Reshaping a nanobody against a UPF0033 domain-containing protein

The target was a UPF0033 domain-containing protein from Sutterellaceae, and the sequence used may represent one domain of it. Its binding site was largely helical, a hydrophobic patch bordered by charged side chains.

Target sequence: MLDLRGMACPLPVLRTKKALAKKAAGDVVEVLTDDPHAVPDIRLFCEQSGHILVAQEMQADGKTTKHVVKHRP

Starting nanobody (VHH) sequence: QVQLVESGGGLVQAGGSLRLSCAASGRTSSIEAMGWFRQAPGKERESVAAIILDIDMPHYADSVKGRFTISRDNSKNTVYLQMNSLKPEDTAVYYCAAYDDDAPISSEDNYYWGQGTQVTVSS

Residues are numbered sequentially along each chain, not by an antibody scheme. Every structure described here, and every gain, loss or lack of change in binding, was computed rather than measured.

On the target, C9 and P10 lay in a loop, while helices carried the hydrophobic L11, V13, L14, L44 and F45, the basic R15, K17 and K18, and the acidic D41. In the starting binder, CDR2 placed A50, I52, I55 and M57 against the hydrophobic surface, while its D54 formed a salt bridge with target K17 and its H59 hydrogen-bonded to target D41. CDR1 touched target L14, and CDR3 covered target P10, L11, L14 and R15. Each mutant was made from the running best, initially this design, and compared with it.

The mutant N110T+Y111M left predicted binding about the same, so it was not kept. In CDR3, position 110 made no lasting target contact with either side chain. Y111 had rested against target P10 and L11, and methionine gave that up. Elsewhere, binder S107 and D109 gained polar contacts with target R15, and binder M57 reached target V13, which may have offset the loss.

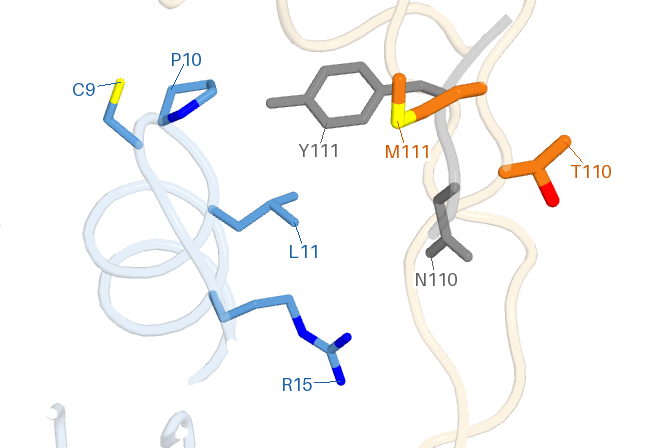
Y111M and N110T near target C9, P10, L11 and R15, with old side chains in gray, new ones in orange and target residues in blue. Here and below, any dashes link polar atoms that lie close in one sampled model; the text counts only contacts that most of the models share.

With E32D+D56G+M57Q, predicted binding was much stronger. In CDR1, the shorter D32 stayed against target L14 and added a salt bridge to target K18. In CDR2, Q57 kept methionine's contacts with target L44 and F45, lost the one with Q48, and hydrogen-bonded to the backbone of target D41. Position 56 had no steady contact before or after. The new polar links plausibly helped, although no single replacement could be credited. This mutant became the running best.

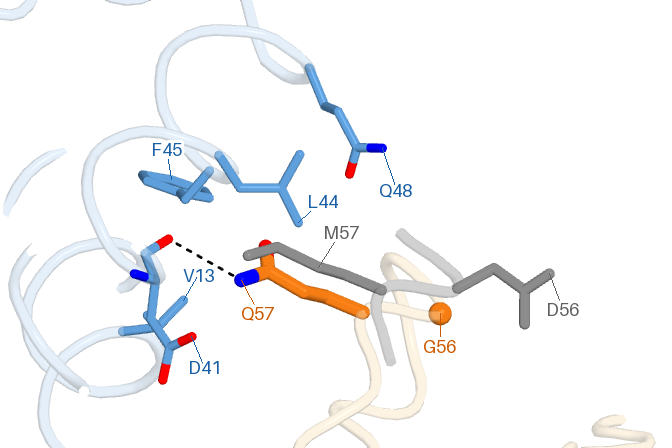
M57Q and D56G with target V13, D41, L44, F45 and Q48.

Y99F, in CDR3, was predicted to impair binding and was discarded. Phenylalanine still lay against target L11 and L14, but without the hydroxyl it could not hydrogen-bond to target R15. CDR2 also lost some contact with target P10 and K17. The hydroxyl therefore seemed useful in this design, perhaps by steadying the pose.

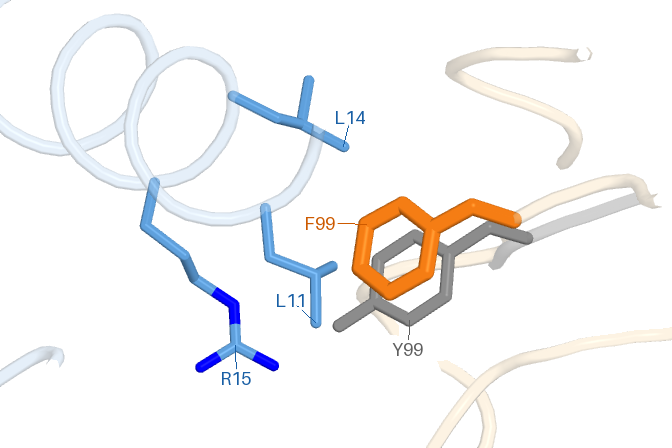
Y99F beside target L11, L14 and R15.

D32E+Y99F gave weaker predicted binding than the running best. F99 again lacked the bond to target R15, although binder N110 gained one. The longer E32 lost the salt bridge to target K18 and only grazed L14, a reminder that equal charge does not ensure equal geometry. Since Y99F was unfavorable alone, the share due to D32E was uncertain.

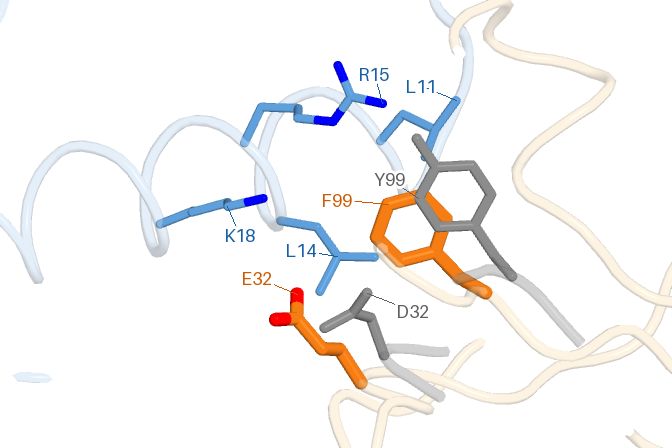
Y99F and D32E with target L11, L14, R15 and K18.

Predicted binding was weaker with Q57L, so glutamine stayed. Leucine touched target L44 but lost both the contact with F45 and the hydrogen bond to the D41 backbone. Neither leucine nor the original methionine has a side chain that can donate such a bond, which suggested that an amide suited this spot despite its hydrophobic neighbors.

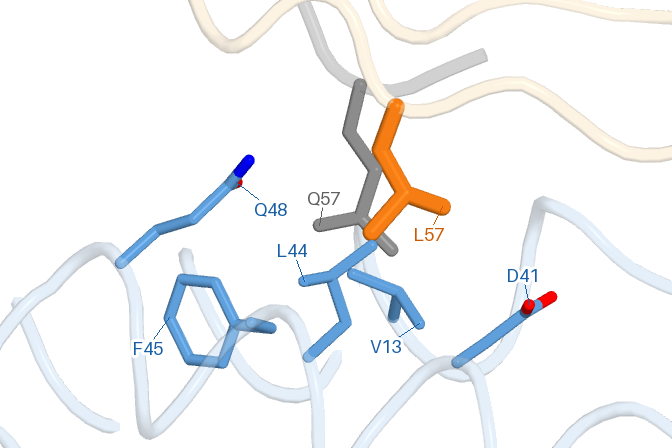
Q57L among target V13, D41, L44, F45 and Q48.

The CDR3 replacement A103E was predicted to impair binding and was dropped. Neither alanine nor glutamate made a persistent target contact, and the only loss was the close packing of binder D54 against target K17. The contacts did not readily explain this result.

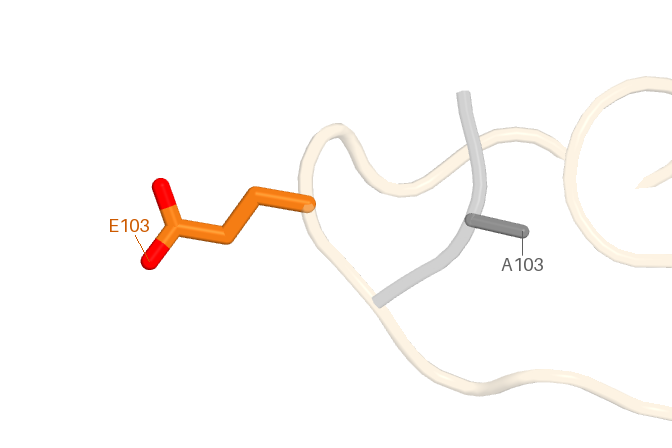
A103E, with the old binder laid onto the new pose and no target residue close enough to be drawn.

I55V made predicted binding much weaker. In the running best, this CDR2 isoleucine lay against target K17 and F45. With valine, no reliable pose was found, so the new contacts were unknown. Valine is only one carbon smaller, and that extra reach may have been needed to span the lysine's aliphatic stem and the aromatic ring.

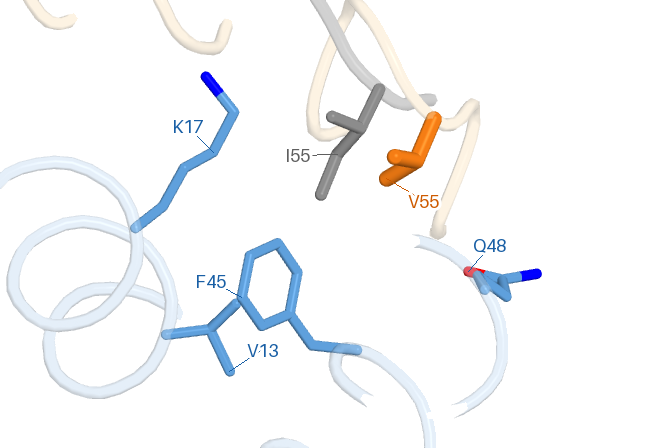
I55V with target V13, K17, F45 and Q48.

For D101S+D102Y+Y111F, all in CDR3, predicted binding was much weaker, and the binder could not be placed with confidence. In the running best, D101 formed salt bridges with target R15 and K18, whereas D102 only brushed target K18 and Y111 only brushed target L11. Removing the D101 charge was the likeliest cause, but this mutant did not isolate it.

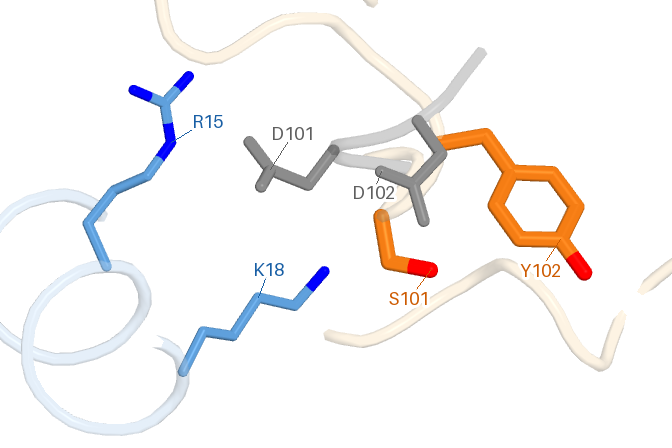
D101S and D102Y near target R15 and K18, with the mutant laid onto the earlier design's pose.

D54K+Y111L was predicted to impair binding severely and yielded no dependable complex. Binder D54 had paired with target K17, so lysine would put a positive charge where a negative one had complemented the target. Repulsion was a reasonable inference, though replacing Y111, with its faint contact to target L11, might also have contributed.

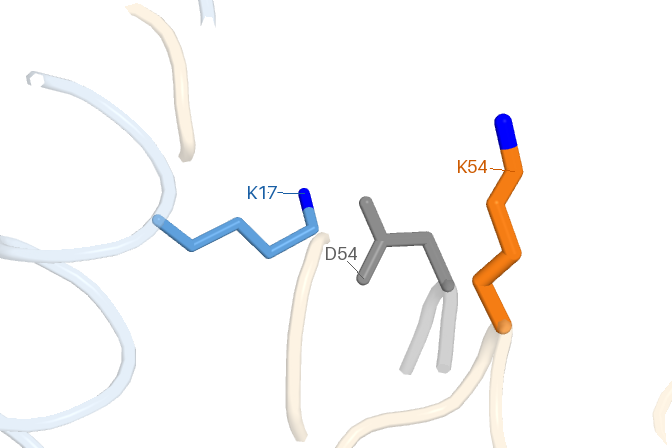
D54K beside target K17.

Combining I52L+I55M+Y99V led to much weaker predicted binding. Binder I52 had fitted against target P10, V13 and L14, but leucine, which branches farther from the backbone, reached only V13. M55 preserved the contacts with target K17 and F45. V99 still touched target L11 and L14 but could not hydrogen-bond to R15, and binder Q57 switched its hydrogen bond from target D41 to Q48. Hydrophobic character alone apparently did not preserve the fit.

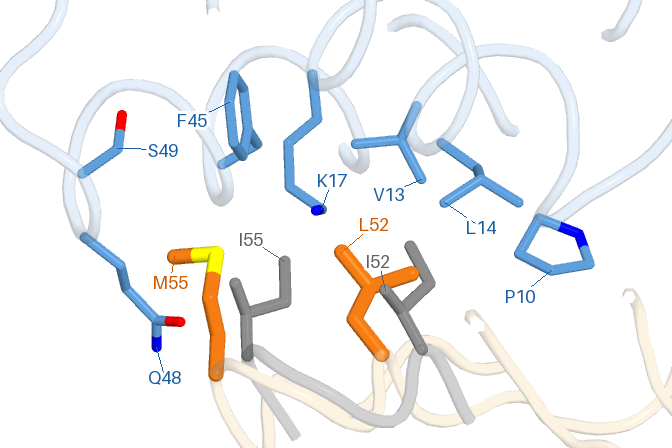
I52L and I55M with target P10, V13, L14, K17, F45, Q48 and S49.

With I52V+D102A, predicted binding was far weaker. V52 retained target L14 but lost P10 and V13, while position 102 only skimmed target K18 in either form. The pose shifted, and binder D32 lost its salt bridge to target K18. Together with the previous mutant, this hinted that the shape of isoleucine mattered at position 52, although it was never replaced alone.

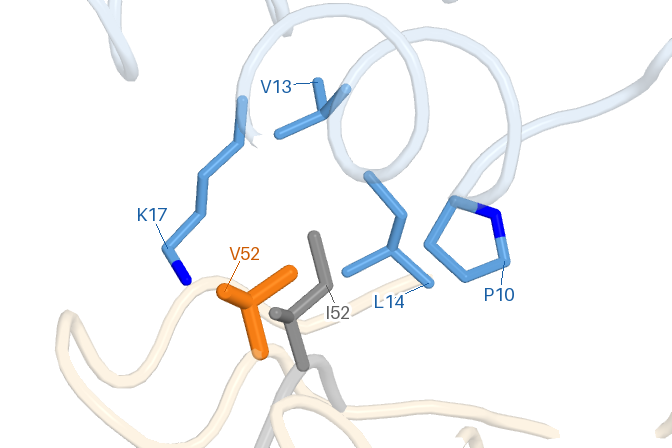
I52V among target P10, V13, L14 and K17.

D54P+D101A+Y111F was predicted to impair binding greatly, leaving the running best unchanged. No trustworthy pose emerged. The mutant removed the acids that had paired with target K17 (binder D54) and with target R15 and K18 (binder D101), and proline may also have distorted CDR2. The result was consistent with a need for acids facing this basic stretch, without showing which replacement cost most.

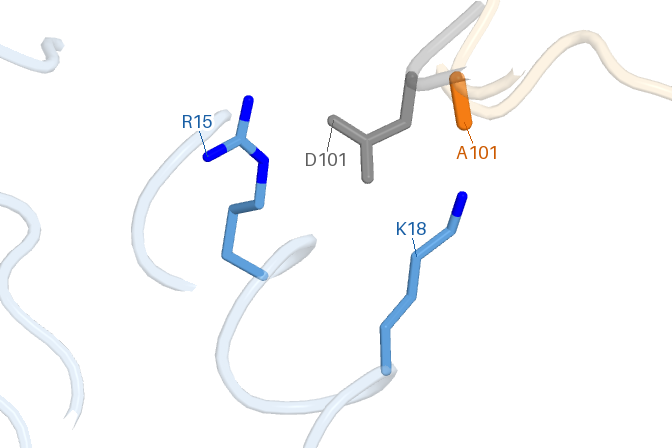
D101A near target R15 and K18, with the mutant laid onto the earlier design's pose.

I105L+S106P was predicted to improve binding and became the running best. Neither CDR3 position had held a steady target contact in the preceding best. Now P106 rested on target M7 and L11, and L105 lightly touched target R15. The backbones of binder D101 and A103 gained hydrogen bonds to target K18 and R15, respectively, while Y99 lost its bond to R15. Proline offers a nonpolar ring and restricts the backbone, so the pair may have settled the loop into a better-fitting shape.

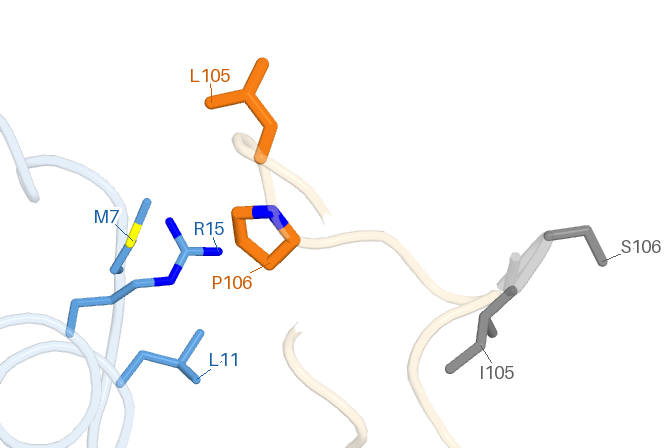
S106P and I105L near target M7, L11 and R15, with the old binder laid onto the new pose.

A33I, in CDR1, gave stronger predicted binding and was carried forward. Alanine had scarcely reached target P10, whereas isoleucine made contact with both P10 and L14. Binder Y99 gave up its own contact with target L14. Because this replacement came alone, the gain belonged to it, probably through fuller filling of a hydrophobic gap.

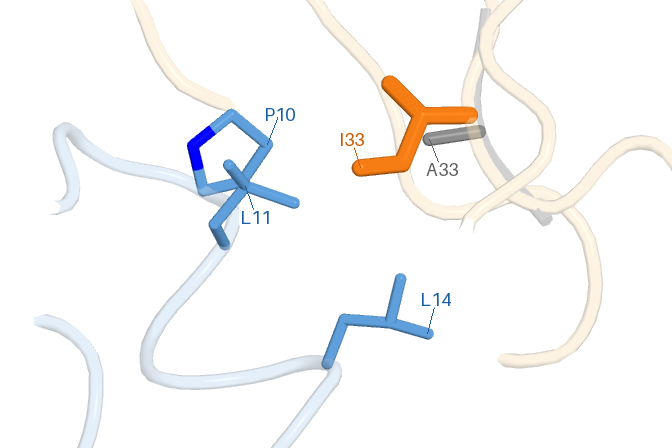
A33I beside target P10, L11 and L14.

A103E+P104D weakened predicted binding and was not kept. In the running best, both CDR3 residues hydrogen-bonded to target R15 through their backbones. E103 instead lay against R15 and formed a salt bridge with target K22, D104 had no stable contact, and binder P106 came away from target M7 and L11. The new charge pair apparently did not repay the disturbance to the loop.

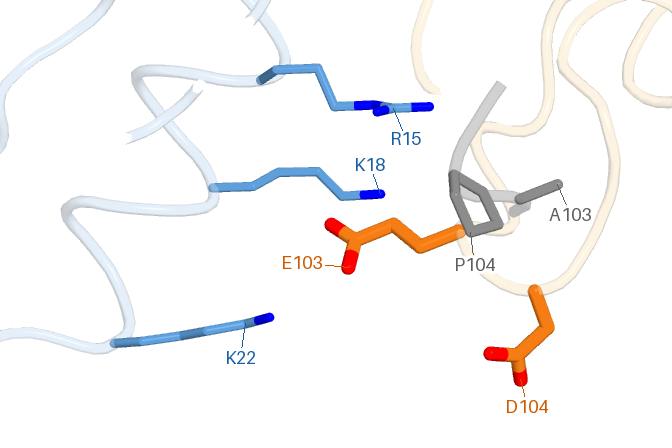
A103E and P104D with target R15, K18 and K22.

For Y99F+A103E, predicted binding was much weaker, with no reliable placement of the binder. In the running best, Y99 touched target L11 and the A103 backbone bonded to target R15. Each replacement had been unfavorable alone in an earlier background. However, Y99 no longer bonded to R15, so losing that bond could not explain this outcome.

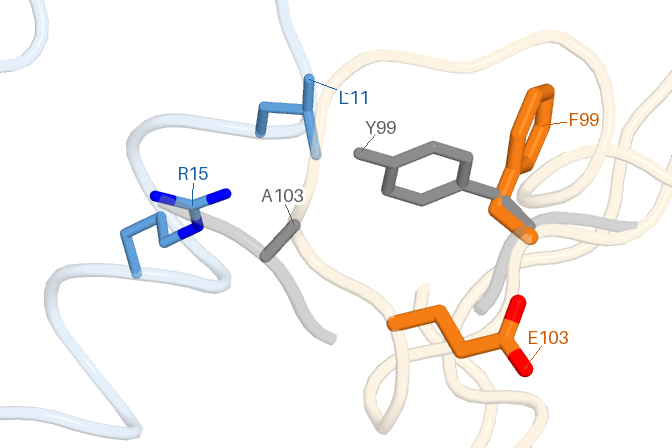
Y99F and A103E near target L11 and R15, with the mutant laid onto the earlier design's pose.

I33V was predicted to impair binding, so isoleucine remained. Valine kept the contact with target P10 but fell short of L14. CDR3 also lost backbone hydrogen bonds to target R15 and K18, although binder D102 gained a salt bridge to K18. With both alanine and valine faring worse than isoleucine, position 33 seemed to need enough bulk to reach target P10 and L14 together.

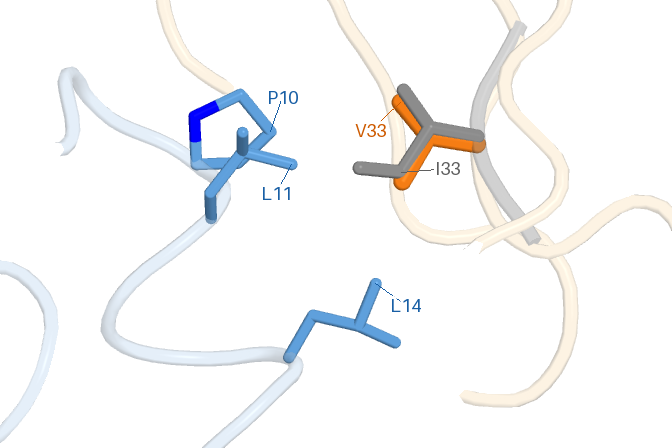
I33V beside target P10, L11 and L14.

The best design overall was the one produced by A33I, which carried E32D+A33I+D56G+M57Q+I105L+S106P relative to the start. Its predicted binding was much stronger than that of the starting design, and its interface was modelled with confidence.

Final sequence: QVQLVESGGGLVQAGGSLRLSCAASGRTSSIDIMGWFRQAPGKERESVAAIILDIGQPHYADSVKGRFTISRDNSKNTVYLQMNSLKPEDTAVYYCAAYDDDAPLPSEDNYYWGQGTQVTVSS

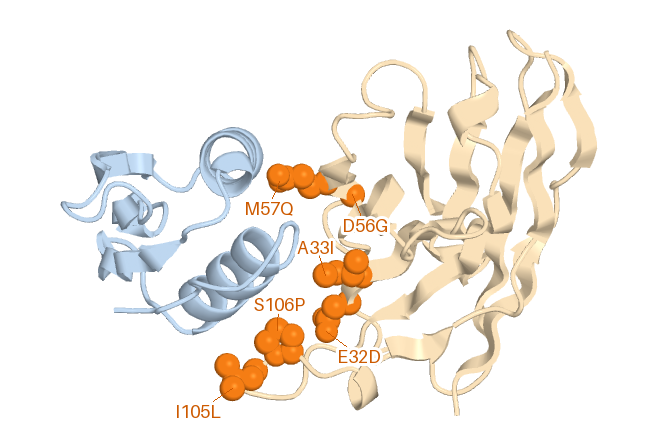
The whole final complex, with the target in pale blue, the binder in pale orange and side chains that differ from the start as orange spheres.

Against this target, the predictions favored closely fitted hydrophobic side chains bordered by well-placed acids. Isoleucine was preferred at binder position 33, against target P10 and L14, and at 55, against target K17 and F45. Less direct evidence supported isoleucine at 52, against target P10, V13 and L14. Aspartates at binder positions 32, 54 and 101 complemented target R15, K17 and K18, although each was changed only alongside other residues.

The predictions also favored glutamine at binder position 57, which bonded to the target D41 backbone while touching L44 and F45, and tyrosine over phenylalanine at 99. The preferred CDR3 carried L105 and P106, with the proline on target M7 and L11 and the backbone of A103 and P104 offered to target R15. Binder A50 and H59 also sat in the interface but were never varied.

The changes to avoid, by these predictions, were shortening the interface isoleucines, removing or reversing the paired acids, putting leucine at 57, and adding acids at 103 or 104. Even beside a basic helix, negative charge appeared useful only where it met a partner without disturbing the surrounding fit.